# Antibody edits at an arginine-bearing site on a DUF6950 protein

An arginine in a loop between two strands is the most distinctive residue of this site, offering a positive charge beside nonpolar side chains and accessible backbone. It belongs to the target, a DUF6950 domain-containing protein from Sphingomonadaceae, and the binder is an antibody Fv. All structures here are computed, and the direction of each binding change is a prediction that no measurement has confirmed.

Target sequence: MELGEYLRVKRPAWDWQTHDCSRWLDRWLVLRGHASAMEATGIVYDSERSAIRTIVLGRGLLPLWQRGMEAIGLPVVDEPQVGDAAILNAPTDDGHNRTTGIWTGQRWASVHRHGLICAPGDPLMIWRV

Starting design: VH: QVQLQESGPGLVKPSETLSLTCTVSGFDDDYYEDHWVRQAPGKGLEWLGVINNDGETYYNTPFTSRLTISVDTSKNQFSLKLSSVTAADTAVYYCARNDIFLIDHWGQGTLVTVSS VL: EIVLTQSPDFQSVTPKEKVTITCRASQSVWKSLHWYQQKPDQSPKLLIKHASELLSGIPSRFSGSGSGTDFTLTINSLEAEDAATYYCQQARSFPFTFGQGTKLEIK

This is the structural model for those sequences.
């Protein structure tokens, strides 16, 4: 699936069991023919509380995604190409300055509670997808 | 099919507020970013700022105290207000919209002259 | 703020010659660098996005190359209609910035 098709697909409402920024990125990886990074690390959560606990136990969103991306064999890169994945340094309401992103060629697309956005933050780590 | 049109006064007095509206037709994407760019006579292009469809803005540094960009999604319009203008603000003002894929759409531009 | 410096500022060119315009960024913009053409009394027109992707309807004599900090716009056989001012623009980060422009005239 091309990135344009994925970004135009109507997303379900934000739901800690079925749709959030991590699941949105993981779904993109699978649609691009990769294994699920979330399955590879055994990440499971179904509420905001359990998602926060998962991040804390994983020592942060970035280390969690590093382990997942390594487990499925996606390499770290210095410069993004269209469709590449990242963890971004972006402000959040809970004081954690991290979210997932997909490179569109100009902006980092991300998903927040109210839908698709372009995240303003810089990438902390980029993976070739 | 996508069309952008700037509207507003072509003459503004010094110290007053420059106000422009851009009307967009033929665009129906869930995400978009609306930009204002200006060009003083004989000079290059200067990016002023951006607003997305959620109302989040970023203004170029020289304009942070004077510039307000707003969006009215019900009218498919976005606007520019630049306060305390001087002759240095005389320029052609362009509105532009892009979607998440960076497909750019530009208005024709409108000259705003700041003069007593 | 990422500063873009174009070279040359101005060039008078004979038809059918090859023209090269450069754009240097003060820090890496990856491939998030776009080229615009602006003719007198017209809006800017996007020619090339992402450093090298030619937009539909743009003549194949236009090409772009580069990544990081050094970029080039090439017109492989200049035509009279190519007399215009050319701008590079980076979109890696806000604020978006333009180069100062390169004006091409026909001899």
């Amino acid at each position: 699936m091309e990135l344009g098709e994925y970004l135009r697909v109507k997303r379900p409402a934000w739901d800690w069991q079925t749709h959030d920024c991590s699941r949105w990125l993981d779904r993109w990886l699978v649609l691009r023919g990769h294994a699920s990074a979330m399955e590879a690390t055994g990440i499971v959560y179904d509420s905001e509380r359990s998602a926060i606990r998962t991040i804390v136990l994983g020592r942060g969103l970035l280390p969690l995604w590093q382990r997942g991306m390594e487990a499925i064999g996606l390499p770290v890169v210095d410069e993004p190409q269209v469709g590449d994945a990242a963890i971004l340094n972006a402000p959040t309401d809970d004081g954690h300055n991290r979210t997932t992103g997909i490179w569109t060629g100009q902006r980092w697309a991300s998903v927040h509670r109210h839908g698709l956005i372009c995240a303003p933050g810089d990438p902390l780590m980029i993976w070739r997808v | 099919q996508v069309q952008l049109q700037e509207s507003g006064p072509g003459l503004v007095k010094p110290s007053e507020t420059l106000s422009l509206t851009c009307t967009v037709s033929g665009f129906d994407d869930d995400y978009y970013e609306d930009h204002w760019v200006r060009q003083a006579p004989g000079k290059g292009l200067e990016w002023l700022g951006v607003i997305n469809n959620d109302g989040e803005t970023y203004y170029n540094t020289p304009f942070t105290s004077r510039l307000t960009i707003s969006v009215d999604t019900s009218k498919n319009q976005f606007s520019l207000k630049l306060s305390s203008v001087t002759a240095a603000d005389t320029a052609v003002y362009y509105c532009a919209r892009n979607d998440i894929f960076l497909i750019d759409h530009w208005g024709q531009g409108t000259l705003v002259t700041v003069s007593s | 703020e990422i500063v873009l410096t174009q070279s040359p500022d101005f060039q008078s060119v004979t038809p059918k010659e090859k023209v090269t315009i450069t754009c240097r960024a003060s820090q890496s913009v990856w491939k998030s660098l776009h080229w615009y053409q602006q003719k007198p009394d017209q809006s800017p027109k996007l020619l090339i996005k992402h450093a090298s992707e030619l937009l539909s309807g743009i003549p194949s004599r236009f090409s772009g190359s580069g990544s990081g900090t050094d970029f080039t716009l090439t017109i492989n056989s200049l035509e009279a209609e190519d007399a215009a001012t050319y701008y590079c623009q980076q979109a890696r980060s806000f604020p978006f910035t333009f180069g100062q422009g390169t004006k091409l005239e026909i001899k």

Binder residues carry the prefix H: for the heavy chain or L: for the light chain, and target residues have no prefix. Numbering is sequential along each chain and follows no antibody scheme.

In the starting design that arginine, Arg107, forms a salt bridge with H:Glu33 and lies against L:Phe94. H:Ile100 and H:Phe101 cover the surface around Leu7, H:Tyr31 rests on Ile117 and Cys118, and L:Trp30 sits on a patch around Pro80 and Trp103. Each mutant is made from the best design so far, called the parent, and compared with it.

## 1. L:p.Phe94Asp

With L:p.Phe94Asp, in CDR-L3, predicted affinity decreases. The parent's phenylalanine lies against Arg107, whereas the mutant cannot be placed reliably on the target. An acid might seem a natural partner for arginine, but H:Glu33 already fills that role. The edit plausibly gives up an aromatic surface for a charge that is costly to remove from water.

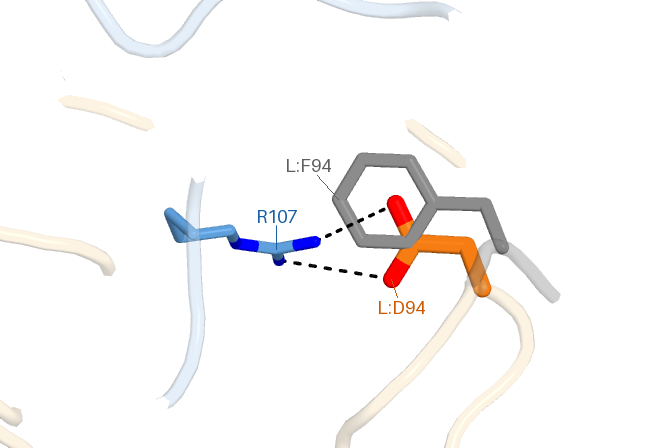
L:p.Phe94Asp is shown beside Arg107, with the old side chain in gray, the new one in orange and the target residue in blue. These views use one predicted model apiece and draw its polar contacts as dashes; some don't hold up in repeat predictions, and the text doesn't count them.

## 2. L:p.Ser32Asp

The predicted effect of L:p.Ser32Asp, in CDR-L1, is negative. Serine only grazes Trp103, Gly105 and Gln106, and the aspartate mutant yields no dependable model of the complex. None of these target neighbors carries a positive charge, so a carboxylate here may be partly buried without compensation. The starting design remains the parent.

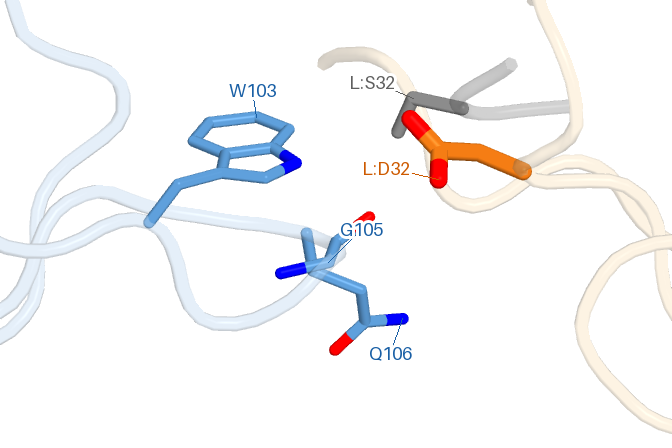
L:p.Ser32Asp is shown with Trp103, Gly105 and Gln106.

## 3. H:p.Asp30Glu

Predicted affinity increases with H:p.Asp30Glu, in CDR-H1, and this mutant becomes the parent. Aspartate makes no lasting contact with the target. Glutamate forms a salt bridge with Arg11 and a hydrogen bond to the backbone of Leu116. Because the charge is unchanged, the likely explanation is reach: an extra methylene brings the carboxylate to partners that the shorter side chain misses.

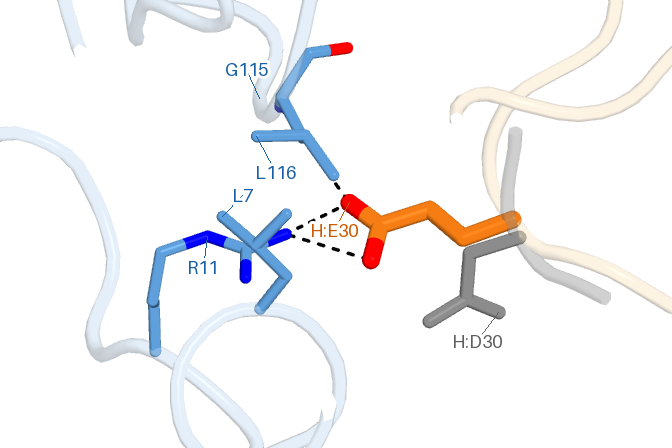
H:p.Asp30Glu appears with Leu7, Arg11, Gly115 and Leu116.

## 4. H:p.Asp54Asn

The CDR-H2 edit H:p.Asp54Asn leaves predicted affinity about the same and is not kept. Aspartate brushes His112 and Ile117, while asparagine brushes Leu116 and Ile117. Exchanging an acid for an amide of similar size appears to matter little where contact is so light.

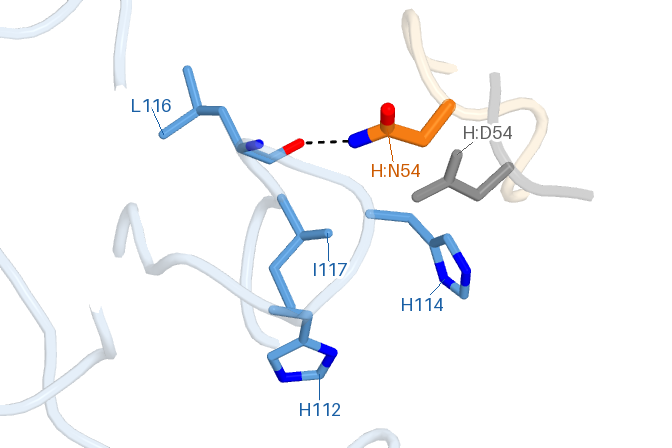
H:p.Asp54Asn is drawn with His112, His114, Leu116 and Ile117.

## 5. H:p.Leu102Gly

For H:p.Leu102Gly, in CDR-H3, the predicted effect is positive, and the edit is carried forward. Leucine presses against Gln106, whereas glycine hardly reaches it. Elsewhere, H:Glu30 gains packing against Leu116. The reduced local contact does not itself explain the gain. Removing the side chain may relieve crowding near Gln106, or glycine's flexible backbone may let the heavy chain settle more favorably.

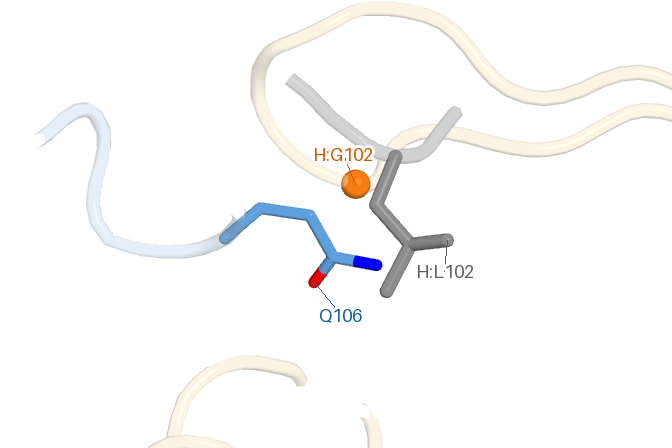
H:p.Leu102Gly is shown beside Gln106.

## 6. L:p.Arg92Glu

Predicted affinity decreases sharply with L:p.Arg92Glu, in CDR-L3. The parent's arginine forms a salt bridge with Asp122, and no reliable binding arrangement emerges for the mutant. Reversing the charge would set one carboxylate near another, so attraction probably gives way to repulsion. Arginine is retained.

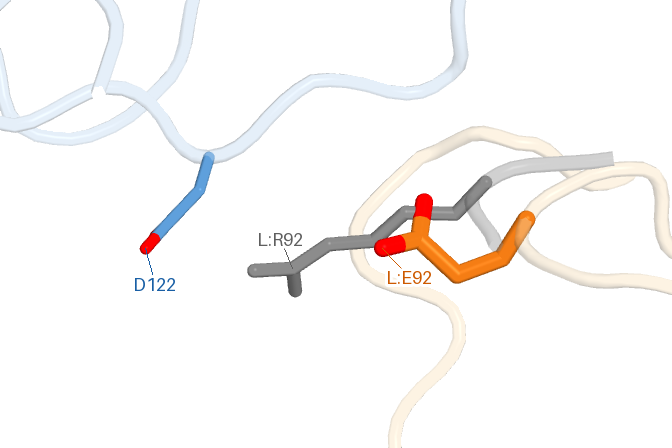
L:p.Arg92Glu appears with Asp122.

## 7. H:p.Asp29Glu

The CDR-H1 edit H:p.Asp29Glu increases predicted affinity and joins the parent. Aspartate has no persistent partner on the target, but glutamate forms a salt bridge with Arg8. As at the neighboring H:Glu30, a longer acid seems better able to span the distance to an arginine on this side of the site.

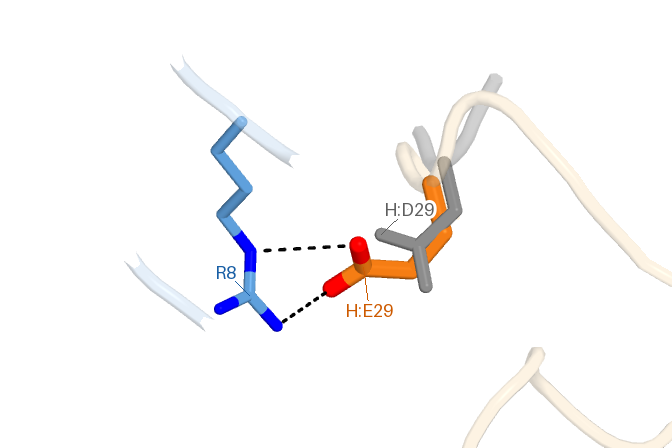
H:p.Asp29Glu is drawn with Arg8.

## 8. L:p.Ser52Thr

The predicted effect of L:p.Ser52Thr, in CDR-L2, is neutral, so serine stays. Neither residue holds a contact with the target. Threonine preserves the hydroxyl and adds a methyl group, which apparently finds nothing on the target to rest against or collide with.

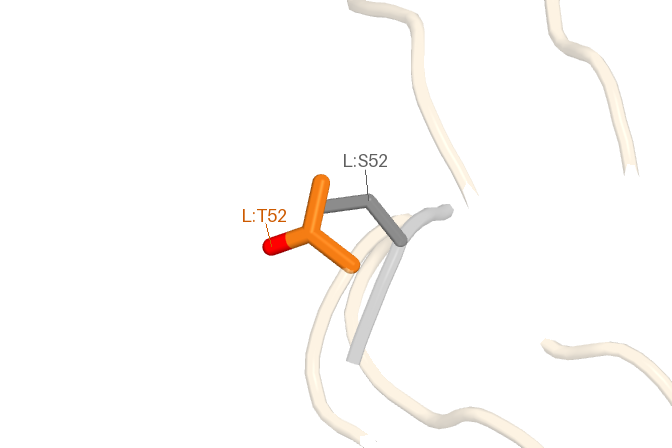
L:p.Ser52Thr is shown with no target residue near enough to draw.

## 9. L:p.His34Thr

Predicted affinity is essentially unchanged by L:p.His34Thr, in CDR-L1, and the edit is not adopted. Histidine hydrogen-bonds to Gln106, which the shorter threonine only skims. L:His50 also loses its hydrogen bonds to Gln106 and the Gly105 backbone, while L:Ala91 gains packing against Gln106. The new packing may offset the losses, or these hydrogen bonds may be worth little more than the bonds to water that they replace.

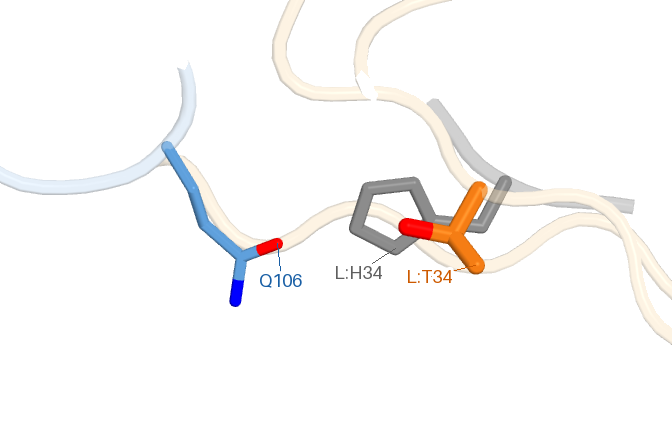
L:p.His34Thr appears beside Gln106.

## 10. H:p.Glu30Pro

With H:p.Glu30Pro, in CDR-H1, the predicted effect is negative, and glutamate is kept. Proline makes no sustained contact, giving up the Arg11 salt bridge along with the hydrogen bond and packing at Leu116. H:Tyr31 also loses its packing against Ile117, as does H:Ile100 against Ala109 and Leu116.

Proline lacks a carboxylate and restricts the backbone, which may explain why the losses spread. Taken with the earlier aspartate, it suggests that this position benefits from both charge and length.

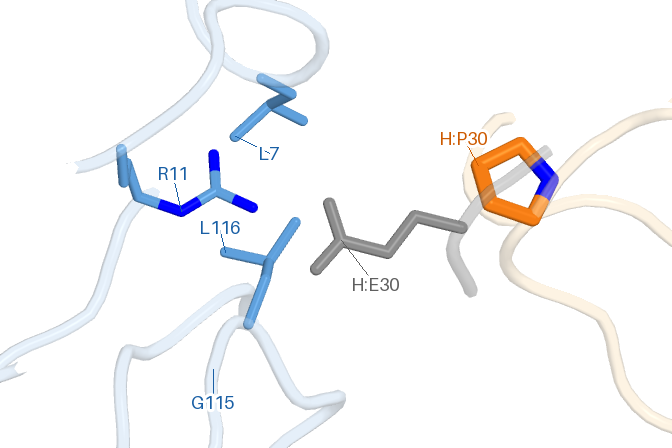
H:p.Glu30Pro is shown with Leu7, Arg11, Gly115 and Leu116.

## 11. H:p.Glu33Tyr

A large decrease in predicted affinity follows H:p.Glu33Tyr, in CDR-H1. Glutamate lies against Arg107 and forms a salt bridge with it, while tyrosine contacts Arg107 and Cys118 without pairing the charge.

Other contacts shift as well. H:Asp54 gains a hydrogen bond to His112 and packing against Ile117, and the L:Arg92 backbone gains a hydrogen bond to Arg107. Meanwhile, H:Ile100 loses packing against Ala109 and Leu116, and H:Phe101 against Leu3. The additions apparently cannot make up for the missing salt bridge and the disturbed CDR-H3, and the parent stands.

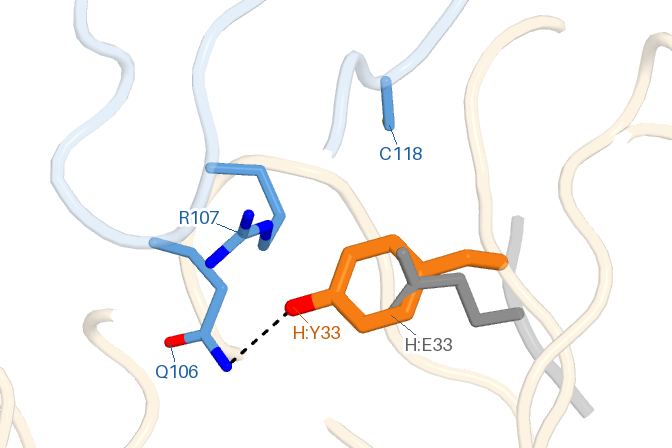
H:p.Glu33Tyr is drawn with Gln106, Arg107 and Cys118.

## 12. L:p.His50Leu

The CDR-L2 edit L:p.His50Leu has a negative predicted effect and is dropped. Histidine rests on Gly105 and Gln106, hydrogen-bonding to the Gly105 backbone and to Gln106. Leucine retains only the packing against Gly105, although L:Ala91 gains contact with Gln106.

A flat, polar ring probably suits this loop better than a branched hydrocarbon. The hydrogen bonds alone are an incomplete explanation, since mutant 9 loses them without a predicted penalty.

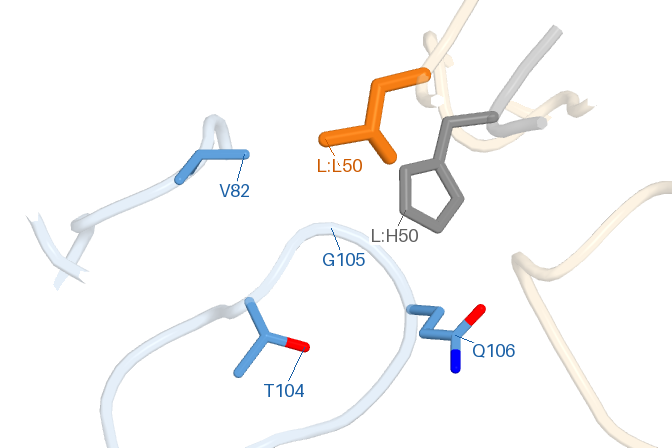
L:p.His50Leu appears with Val82, Thr104, Gly105 and Gln106.

## 13. L:p.Trp30Asn

For L:p.Trp30Asn, in CDR-L1, the predicted effect is strongly negative, and the parent is unchanged. Tryptophan spreads across Glu79, Pro80, Trp103 and Pro123. Asparagine maintains none of these contacts, and the framework residue L:Ser67 loses its hydrogen bond to Glu79. Proline and tryptophan rings offer a broad nonpolar surface that a small amide is presumably unable to cover.

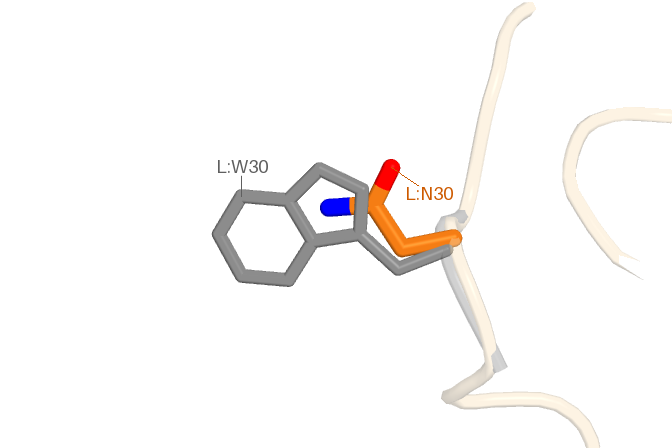
L:p.Trp30Asn is shown with the old binder laid onto the new pose and no target residue close enough to draw.

## 14. L:p.Trp30Tyr

At the same position, L:p.Trp30Tyr decreases predicted affinity, so tryptophan stays. Tyrosine preserves packing against Glu79, Pro80 and Trp103 but not Pro123, and L:Ser32 gains a hydrogen bond to the Gln106 backbone. The penalty is smaller than with asparagine. This ordering suggests that an aromatic ring does part of the job, while the larger indole covers the patch more fully.

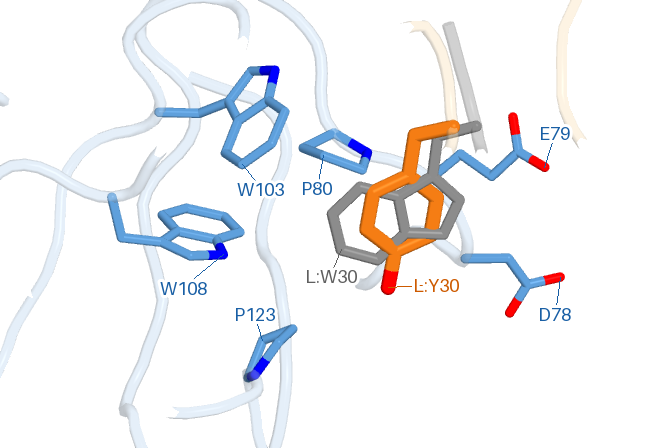
L:p.Trp30Tyr is drawn with Asp78, Glu79, Pro80, Trp103, Trp108 and Pro123.

## 15. L:p.His34Tyr

Predicted affinity decreases with L:p.His34Tyr, in CDR-L1, and histidine is retained. Like histidine, tyrosine hydrogen-bonds to Gln106, and it also packs against that residue. Gln106 gains a hydrogen bond from the H:Gly102 backbone and loses its bond with L:His50.

These contacts do not readily explain the result, because the neutral threonine mutant loses that bond too. One possibility is that tyrosine crowds Gln106 where the smaller histidine and threonine leave room.

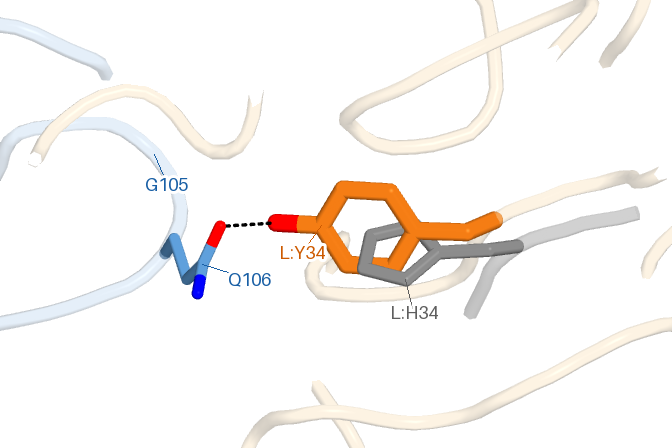
L:p.His34Tyr appears with Gly105 and Gln106.

## 16. H:p.Asn52Phe

The predicted effect of H:p.Asn52Phe, in CDR-H2, is positive, making this mutant the parent. Asparagine has no stable contact, whereas phenylalanine rests on Cys118. Nearby, H:Asn53 gains a hydrogen bond to the Leu116 backbone and H:Asp54 packs against Ile117. The L:Ala91 backbone also gains a hydrogen bond to Arg107.

In exchange, H:Ile100 loses packing against Leu7 and Cys118, and L:His34 loses its hydrogen bond to Gln106. An aromatic ring suits the largely nonpolar cysteine, and it plausibly helps seat CDR-H2 along this target strand.

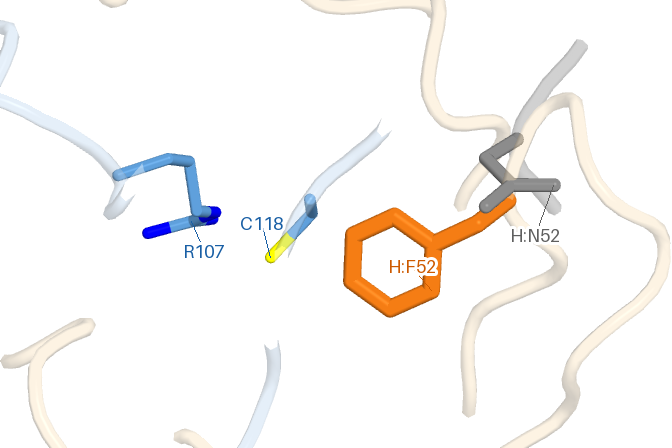
H:p.Asn52Phe is shown with Arg107 and Cys118.

## 17. H:p.Glu33Arg

With H:p.Glu33Arg, in CDR-H1, predicted affinity decreases greatly, and the edit is discarded. The parent's glutamate pairs with Arg107, while the mutant's placement is too uncertain to assign contacts. An arginine here would probably repel Arg107. Since uncharged tyrosine also fares far worse than glutamate, loss of the salt bridge is the likely common cause.

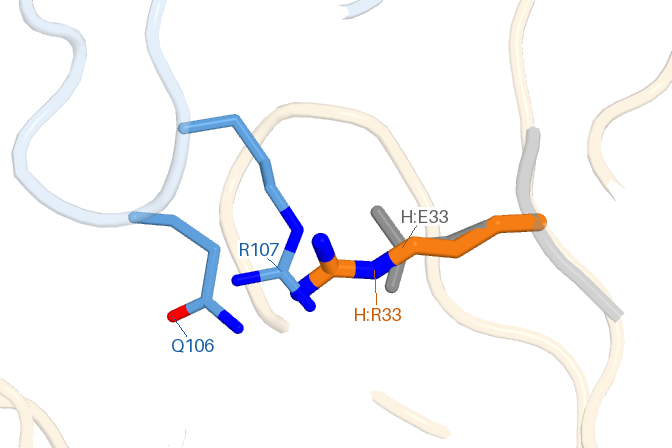
H:p.Glu33Arg is drawn with Gln106 and Arg107, with the mutant laid onto the earlier design's pose.

## The resulting design

The best design overall is mutant 16, which combines H:p.Asp29Glu, H:p.Asp30Glu, H:p.Asn52Phe and H:p.Leu102Gly with the original light chain. Its predicted affinity is far higher than that of the starting design, and its interface is modelled with confidence.

Final design: VH: QVQLQESGPGLVKPSETLSLTCTVSGFDEEYYEDHWVRQAPGKGLEWLGVIFNDGETYYNTPFTSRLTISVDTSKNQFSLKLSSVTAADTAVYYCARNDIFGIDHWGQGTLVTVSS VL: EIVLTQSPDFQSVTPKEKVTITCRASQSVWKSLHWYQQKPDQSPKLLIKHASELLSGIPSRFSGSGSGTDFTLTINSLEAEDAATYYCQQARSFPFTFGQGTKLEIK

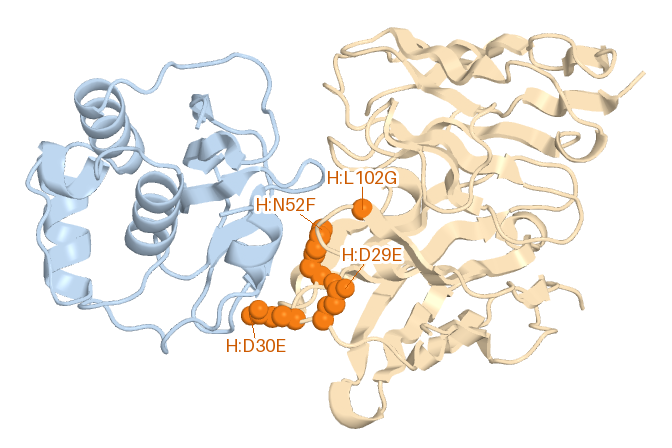
The whole final complex is shown with the target in pale blue, the binder in pale orange and the side chains that differ from the start as orange spheres.

## What the target favors

The predictions favor acids that reach the target's arginines, above all H:Glu33 at Arg107, together with H:Glu30 at Arg11. They also favor H:Glu29 and the positive L:Arg92, although their respective salt bridges to Arg8 and Asp122 are not among the final model's main contacts.

On the nonpolar surfaces, the predictions favor large rings: L:Trp30 over Pro80, Trp103 and Pro123, and H:Phe52 against Cys118. H:Tyr31, H:Ile100 and H:Phe101 also carry the modelled interface, but no mutant tests them. Around Gly105 and Gln106, the preference is for small or moderately sized polar residues, namely L:Ser32, L:His50 and histidine or threonine at L:34, with glycine at H:102.

The predictions argue against removing the acid opposite Arg107, shrinking L:Trp30, or introducing acids at L:Ser32, L:Arg92 or L:Phe94. They likewise disfavor proline at H:30, leucine at L:50 and added bulk beside Gln106, even when that bulk makes new contacts.